# Editing a minibinder against a DnaA C-terminal domain protein

The surface covered by this binder was a mostly helical patch, rich in aromatic side chains and bordered by charged and polar ones. It belonged to the chromosomal replication initiator DnaA C-terminal domain-containing protein of Aquimarina algiphila, and the binder was a helical miniprotein of 88 residues. All structures and outcomes here were predicted by a model, and none was checked by experiment.

Target sequence: MMSDNSLAQQYTYTDLQHSVDELVGKYGLEKAVQMLKIFSQNTQIKVTNPRRLKLITDYVVAECAEIFDVNEQQLSSSTIREYREARMACYHLLSKYTGSSYARIGQRFGWEYHNVFYFYHKCEEILSLPGYYKNFIKMYNALEASTINFISKLN

Starting binder: GPLEGMEPDEKAAYWMGLALKEIAKQQGMSSEEAASNIHNTLMSLPPEKAKEMLAMILKEAVKKGVITKEEAKAVYRYVVKLIEKAAQ

Predicted complex (target, then binder):
């Protein structure tokens, strides 16, 4: 017996195949496989293990500082635009790949949930305008690929 | 002031945060998590119901003096934009 509101429509194998093709088209084959491994290795979408969550969060912060060329120790607190952009990428990826609430993410960076939800939605807007935000999107994509790879190898 | 350097929508998000914390407090919930959960509930509603809930939240926040009427107008405009984008 299934009670599954996440699948409001009935799906066929052809629907699955089209969705996988779309994923491959958007991210490339290797990244798409890594994403599928992440989902298949978890019986839950949300990361609830505090230790696993901390490992992922710390990795994303450190890797973000490297990719965005900013000081890691200032990444949480700085109000300089470059740091706000780097932190925005962290907020978005942590929400996407751990399912953490805005408030939980904010606790890690020392910001209230409203700061997190603002920058999450700003990131969504920026990602929708690739012609305007090429440098940010390039760095975001690199951080995403690195995050996916890290998560796919965690036990 | 503490809002110096914020974009207009960033200020609206700040004021929304104040309003949601007040609503959470009235329900016996005083955490950032509770305010965040009310936000998520609002964004999951059909657009017309989300706008009604938003209006009620903002009216109560103005009544309690947490935000001004002008601030509430800015919040409404910003969050309605988000509600309508999510419905696409």
């Amino acid at each position: 017996m299934m009670s599954d509101n996440s699948l409001a429509q009935q799906y066929t194998y052809t629907d699955l195949q089209h969705s996988v093709d779309e994923l491959v088209g958007k991210y490339g084959l290797e990244k798409a496989v890594q994403m599928l491994k992440i989902f298949s290795q978890n019986t839950q979408i949300k990361v609830t293990n505090p230790r696993r969550l901390k490992l992922i969060t710390d990795y994303v912060v450190a890797e973000c500082a490297e990719i965005f060329d900013v000081n890691e120790q200032q990444l949480s607190s700085s109000t300089i635009r470059e740091y706000r952009e780097a932190r925005m990428a962290c907020y978005h990826l942590l929400s996407k790949y751990t399912g953490s609430s805005y408030a939980r993410i904010g606790q890690r960076f020392g910001w209230e949930y409203h700061n997190v939800f603002y920058f999450y939605h700003k990131c969504e807007e920026i990602l929708s305008l690739p012609g305007y935000y090429k440098n940010f999107i390039k760095m975001y994509n690199a951080l995403e690929a690195s995050t996916i790879n890290f998560i796919s190898k965690l036990n | 002031g503490p809002l110096e350097g914020m974009e207009p929508d960033e200020k609206a998000a700040y004021w929304m945060g104040l309003a949601l914390k007040e609503i959470a407090k009235q329900q016996g919930m005083s955490s950032e998590e509770a305010a965040s959960n009310i936000h998520n509930t609002l964004m999951s509603l059909p657009p017309e119901k989300a706008k009604e809930m938003l209006a009620m939240i903002l009216k109560e926040a103005v009544k309690k003096g947490v935000i001004t009427k002008e601030e509430a107008k800015a919040v409404y405009r910003y969050v309605v934009k988000l509600i309508e984008k999510a419905a696409q």

On binder helix 1, E10 and A13 lay against target Y118, A13 and M16 against F117, Y14 against H114, and L20 against Y113. Salt bridges joined binder E10 to target R84 and binder K21 to target E112. From helix 2, E32, A35 and S36 met target Y113, E33 hydrogen-bonded to target S101, and H39 rested on target Y102 and F117. Helix 4 reached target H121 through L82.

Each trial edited the best design so far, called the reference, and was compared with it. The starting binder was the first reference.

## Trial 1: D9N and E32H

The interface with the target after D9N and E32H was predicted to be far less stable. Binder D9 had only grazed target Y118, while binder E32 had hydrogen-bonded to the backbone of target Y113 and sat against the like-charged E112. The variant could not be placed reliably on the target, so its contacts were unknown and neither edit could be blamed alone. Both were dropped.

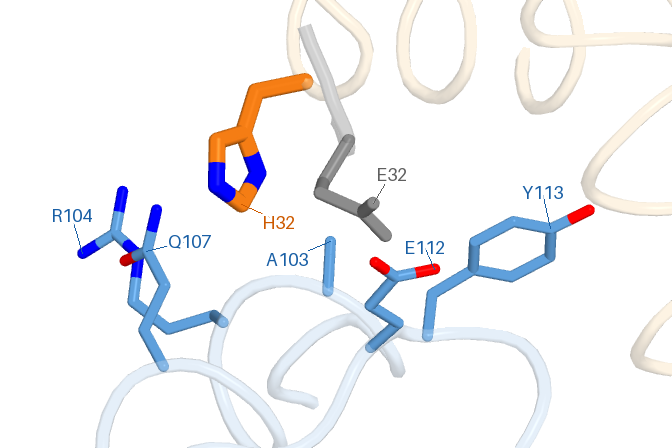
Binder edit E32H, overlaid on the earlier pose, with the old side chain in gray, the new one in orange, and target A103, R104, Q107, E112 and Y113 in blue. Here and below, any dashes link polar atoms that lie close in one sampled model; the text follows the consensus of the predictions, so the two can differ.

## Trial 2: E10D and Y78H

The change was E10D with Y78H, and the binder's modelled hold on the target became much looser. Binder E10 had paired with target R84 and leaned on Y118, and binder Y78 had lightly brushed target F117, Y118 and H121. Both replacements shortened the side chain, which may have mattered, but no dependable complex emerged to show it. The reference stayed.

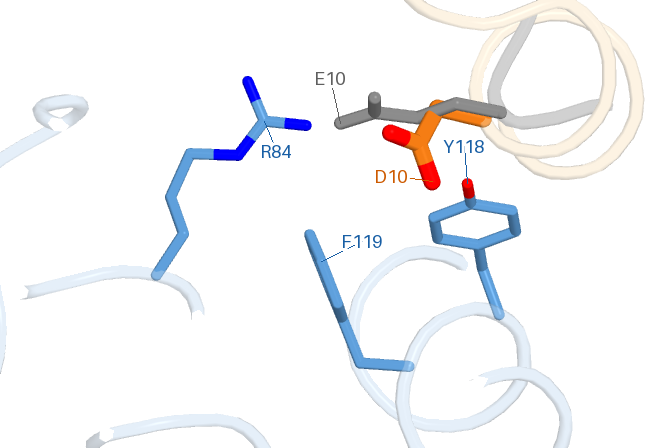
Binder edit E10D, overlaid on the earlier pose, with target R84, Y118 and F119.

## Trial 3: E10R and A13S

Predicted affinity following E10R and A13S turned out far lower. Arginine would have put a positive charge where the binder had paired with positive target R84. Serine added a hydroxyl where binder A13 had fitted against the rings of target F117 and Y118. Either could have hurt, though the variant's position was too uncertain to tell, and neither was kept.

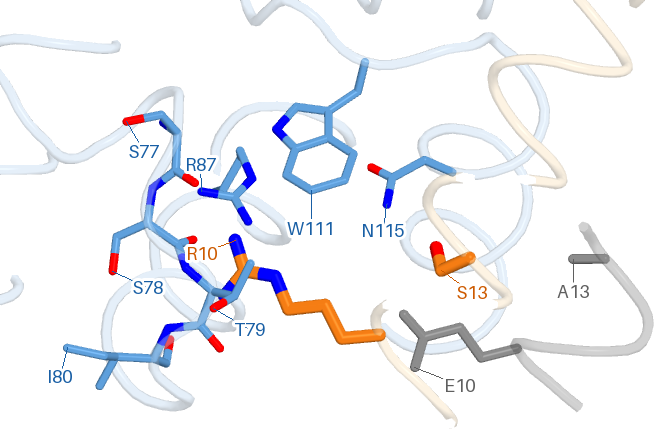
Binder edits E10R and A13S, overlaid on the earlier pose, with target residues including I80, R87, W111 and N115.

## Trial 4: L20D and N40D

After L20D and N40D, the computed interface was much less stable. Binder L20 had covered target Y113, whereas binder N40 had scarcely reached target Y102. Burying a carboxylate in place of leucine is generally costly because the charge must shed water. With paired edits and no credible bound structure, that explanation remained an inference. The reference was unchanged.

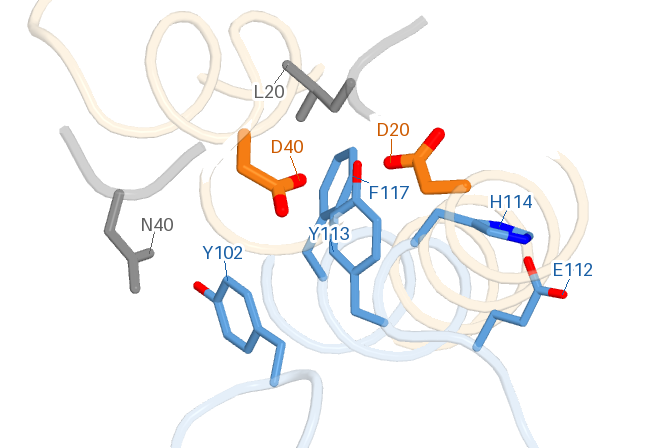
Binder edits L20D and N40D, overlaid on the earlier pose, with target Y102, E112, Y113, H114 and F117.

## Trial 5: E10K and L20Q

With E10K and L20Q, the predicted effect was a far looser hold on the target. Lysine reversed the charge that had faced target R84, and glutamine made the binder more polar opposite target Y113. Both were plausible liabilities, but the variant had no trustworthy placement from which to read new contacts. It was set aside.

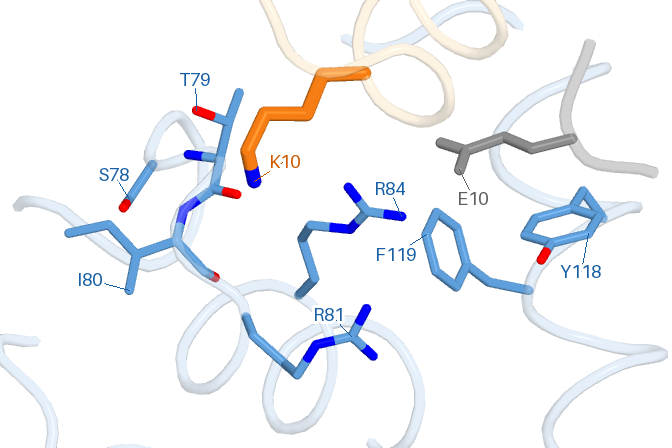
Binder edit E10K, overlaid on the earlier pose, with target residues including R81, R84, Y118 and F119.

## Trial 6: Y14G and H39K

Computed affinity following Y14G and H39K came out far lower. Binder Y14 had lain against target H114, and binder H39 against target Y102 and F117. The edits removed a ring from each site, and glycine may also have weakened helix 1. No reliable complex was obtained, and the starting design remained the reference.

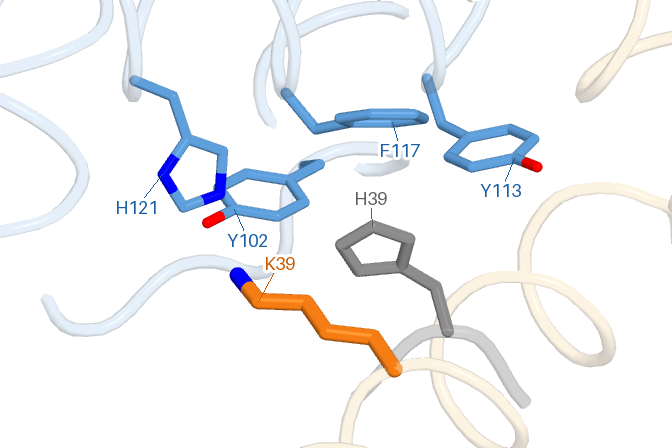
Binder edit H39K, overlaid on the earlier pose, with target Y102, Y113, F117 and H121.

## Trial 7: E7D and S36D

The interface after E7D and S36D was predicted to be more stable. In a binder loop, E7 had hardly met target Y118, but D7 hydrogen-bonded to it. On helix 2, D36 kept serine's contact with target Y113, extended across S101, Y102 and A103, and hydrogen-bonded to the backbone of Y102 and A103.

A carboxylate is a good partner for exposed backbone NH groups near the start of a helix, which probably suited this spot. The trial did not separate the edits, and both entered the new reference.

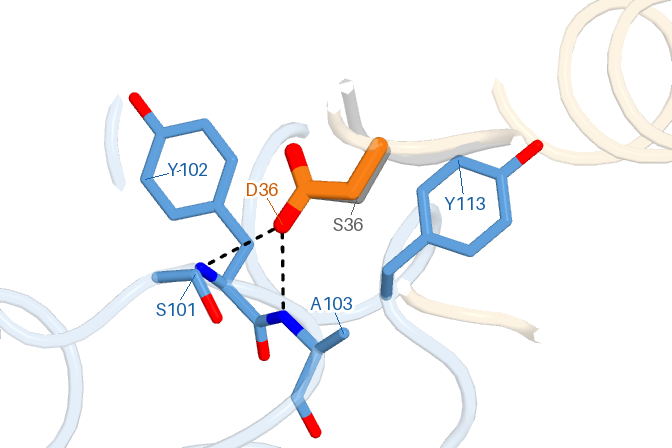
Binder edit S36D with target S101, Y102, A103 and Y113.

## Trial 8: A35R

The change was A35R, and the expected hold on the target was much looser. Binder A35 had only skimmed target Y113 in the reference, and arginine made fuller contact with it. Elsewhere, binder E32 gained contact with target A103 and escaped the nearby charge of E112, but the salt bridges from binder E10 and K21 to target R84 and E112 disappeared. The bulky side chain may have shifted the binder at the expense of helix 1. The edit was discarded.

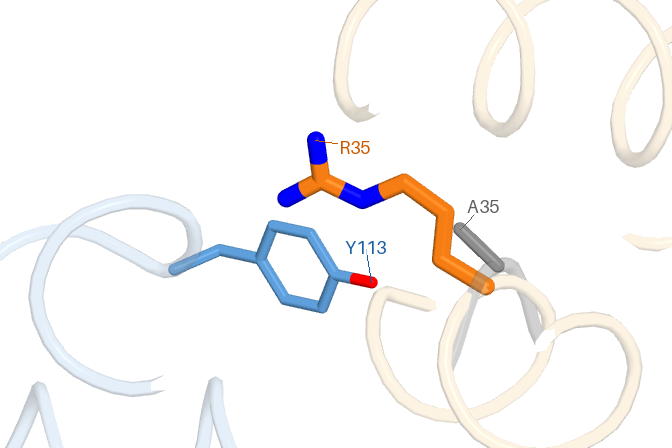
Binder edit A35R beside target Y113, with the old binder overlaid on the new pose.

## Trial 9: M16W and E32N

Predicted affinity following M16W and E32N turned out higher. Binder W16 rested on target F117 as methionine had, offering a broader, aromatic surface. Binder N32 settled against target A103, giving up the hydrogen bond to the Y113 backbone but removing a negative charge beside E112.

Better ring contact, less repulsion or both could have explained the gain. It came even though binder A13 lost target F117 and binder D36 lost its hydrogen bonds to the target backbone. Both edits were carried forward.

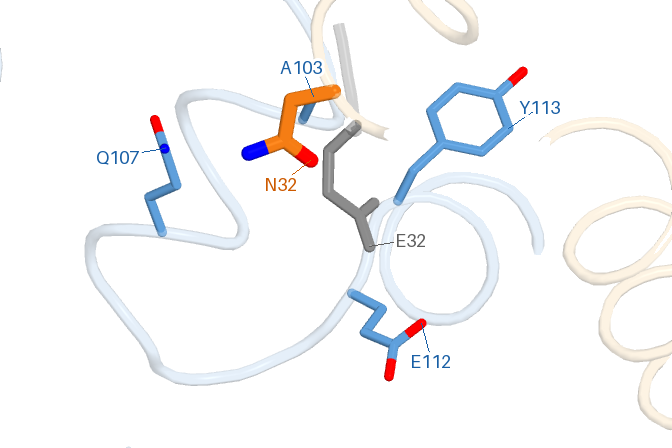
Binder edit E32N with target A103, Q107, E112 and Y113.

## Trial 10: H39D

The modelled interface after H39D was about as stable as before. Binder H39 had contacted target Y102 and Y113 and hydrogen-bonded to the latter, whereas aspartate only brushed those residues and F117. The contacts did not explain why this loss cost so little. The reference kept histidine.

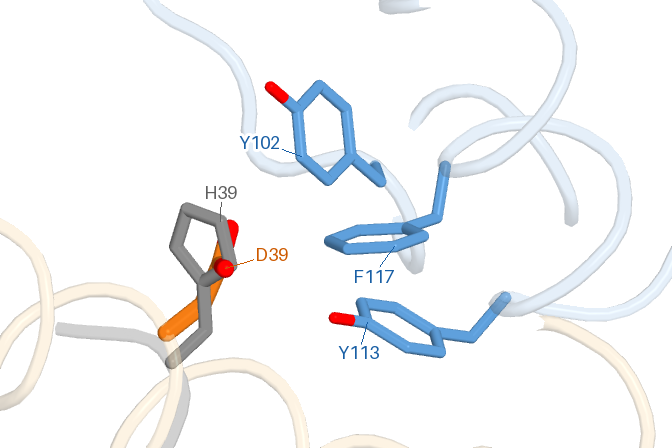
Binder edit H39D with target Y102, Y113 and F117.

## Trial 11: M43F

With M43F, the binder's predicted hold on the target became tighter. Binder M43, on helix 2, had made no consistent contact with the target, while phenylalanine lay against target F117. A rigid ring probably covered this hydrophobic surface better than a flexible methionine, complementing binder W16 from helix 1. As the only edit, M43F could take the credit, and it joined the reference.

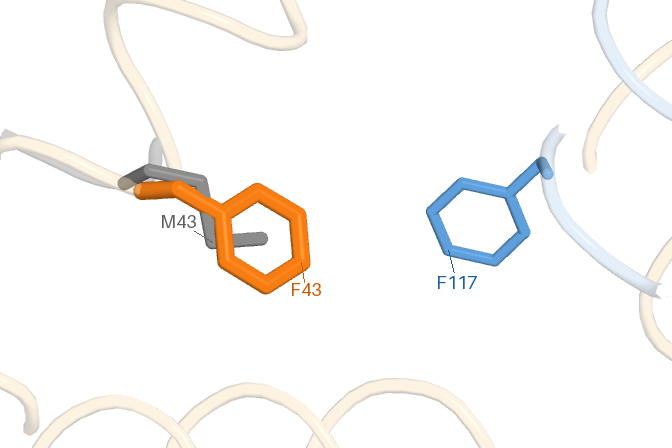
Binder edit M43F with target F117.

## Trial 12: D36S

Expected affinity following D36S, a return to the starting residue, was far lower. Binder D36 had hydrogen-bonded to target S101, and serine instead touched target Y113. Binder A13 regained target F117, but binder N32 parted from target A103 and binder F43 from F117. This reversal isolated the value of aspartate in this design and suggested that it held helix 2 in position for its neighbours. D36 stayed.

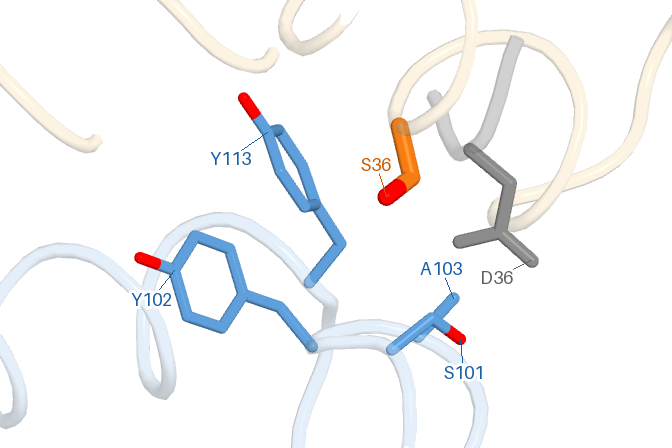
Binder edit D36S with target S101, Y102, A103 and Y113.

## Trial 13: Y14G and H39M

After Y14G and H39M, the interface was computed to be far less stable. Binder G14 retained little of tyrosine's contact with target H114. Binder M39 still met target Y113 and F117, but lacked histidine's contact with Y102 and its hydrogen bond to Y113. Binder F43 also left target F117. New contacts from binder P2 to target E85, I126 and Y133 evidently did not compensate, and both edits were dropped.

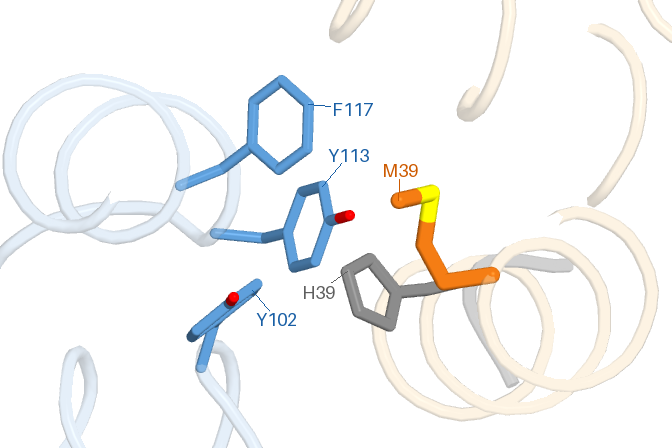
Binder edit H39M with target Y102, Y113 and F117.

## Trial 14: E10Q

The change was E10Q, and the modelled hold was neither appreciably tighter nor looser. Glutamine preserved the contact with target Y118 but lost the salt bridge to target R84, which therefore seemed dispensable here. The earlier aspartate, arginine and lysine variants might have suffered from altered length, reversed charge or their accompanying edits. The reference retained E10.

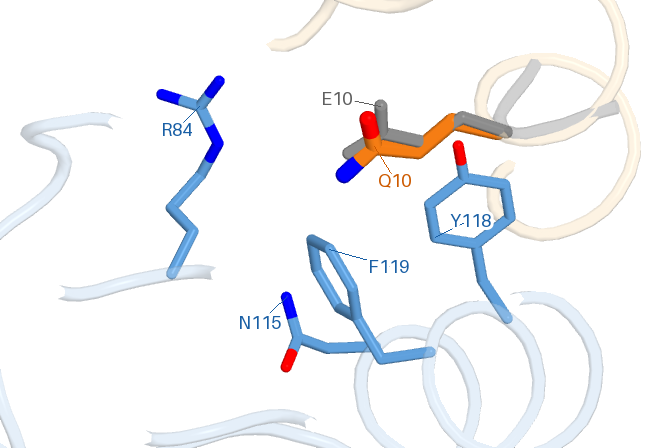
Binder edit E10Q with target R84, N115, Y118 and F119.

## Trial 15: H39M

Predicted affinity following H39M alone turned out far lower. As in trial 13, methionine touched target Y113 and F117 without reaching Y102 or hydrogen-bonding to Y113, and binder F43 lost target F117. H39M was thus sufficient for a large loss, leaving the separate effect of Y14G unknown. The edit was not kept.

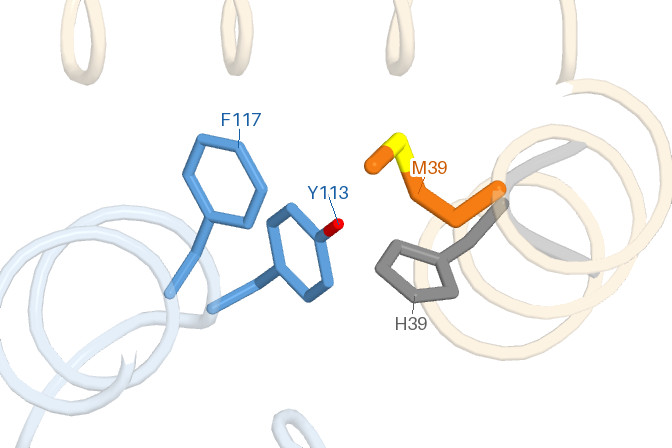
Binder edit H39M beside target Y113 and F117, with the old binder overlaid on the new pose.

## Trial 16: H39L

The predicted interface after H39L was much less stable. Leucine kept histidine's contacts with target Y102 and F117 but lost Y113, hydrogen bond included. Since aspartate had been tolerated without that bond, the site may have preferred a compact polar residue to an aliphatic one. However, aspartate was tried before binder F43 was present, so the comparison was imperfect. H39 remained.

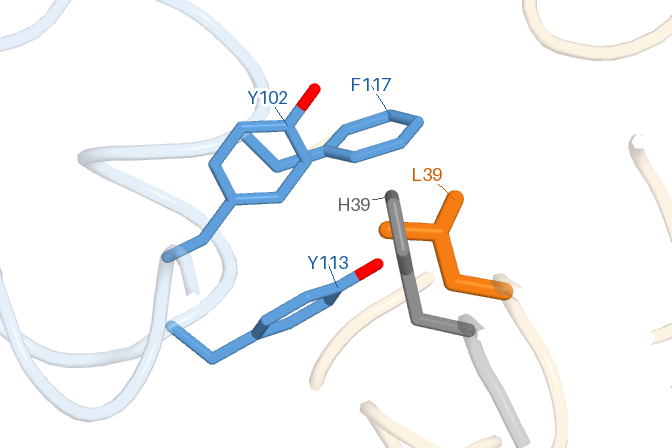
Binder edit H39L with target Y102, Y113 and F117.

## Trial 17: W16I

With W16I, the computed hold on the target became far looser. Binder W16 had lain against target F117, which isoleucine scarcely reached. Methionine had also made that contact, so the shorter, branched side chain probably lacked the necessary reach. The reference kept tryptophan.

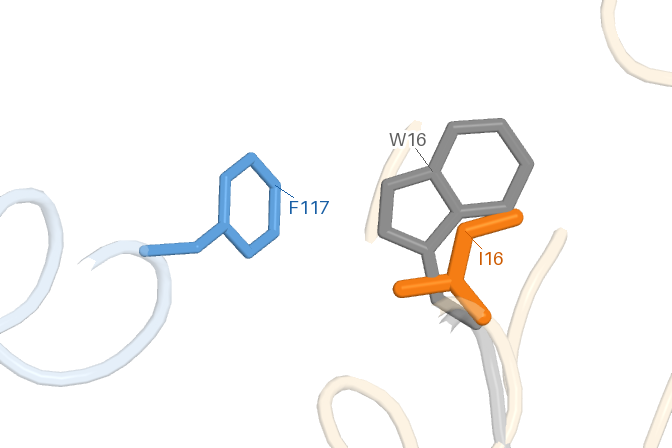
Binder edit W16I beside target F117, with the old binder overlaid on the new pose.

## The final design

The best design was the reference established in trial 11, carrying E7D, M16W, E32N, S36D and M43F. It was predicted to bind far better than the start, and its interface was modelled with confidence.

Final binder: GPLEGMDPDEKAAYWWGLALKEIAKQQGMSSNEAADNIHNTLFSLPPEKAKEMLAMILKEAVKKGVITKEEAKAVYRYVVKLIEKAAQ

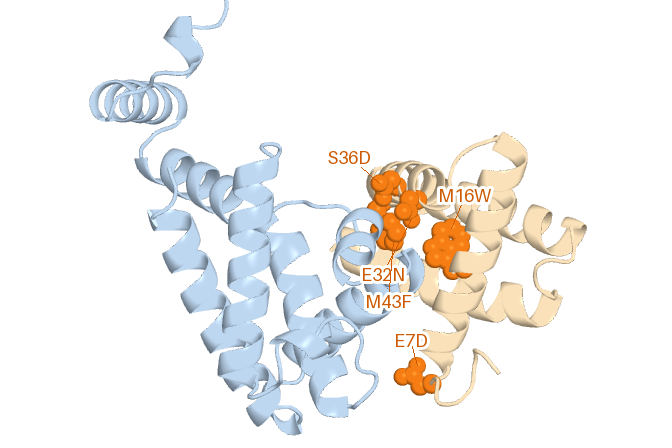
The whole final complex, with the target in pale blue, the binder in pale orange, and side chains that differ from the start as orange spheres.

## What this target wanted from a binder

The predictions favored large hydrophobic side chains around target F117, especially aromatic ones at binder positions 16 and 43, with binder Y78 and L82 alongside. They also favored polar residues along helix 2: aspartate at 36 to hydrogen-bond with target S101, and histidine at 39 to span target Y102, Y113 and F117. Binder D7 beside target Y118 and a neutral N32 beside target A103 belonged to favored pairs of edits, although neither was tested alone.

Binder position 10 accepted glutamate or glutamine against target Y118. Binder A13, Y14 and L20 covered target Y118, H114 and Y113 and seemed worth preserving, though the evidence came only from paired edits. The predictions argued most directly against isoleucine at 16, arginine at 35, serine at 36, and methionine or leucine at 39.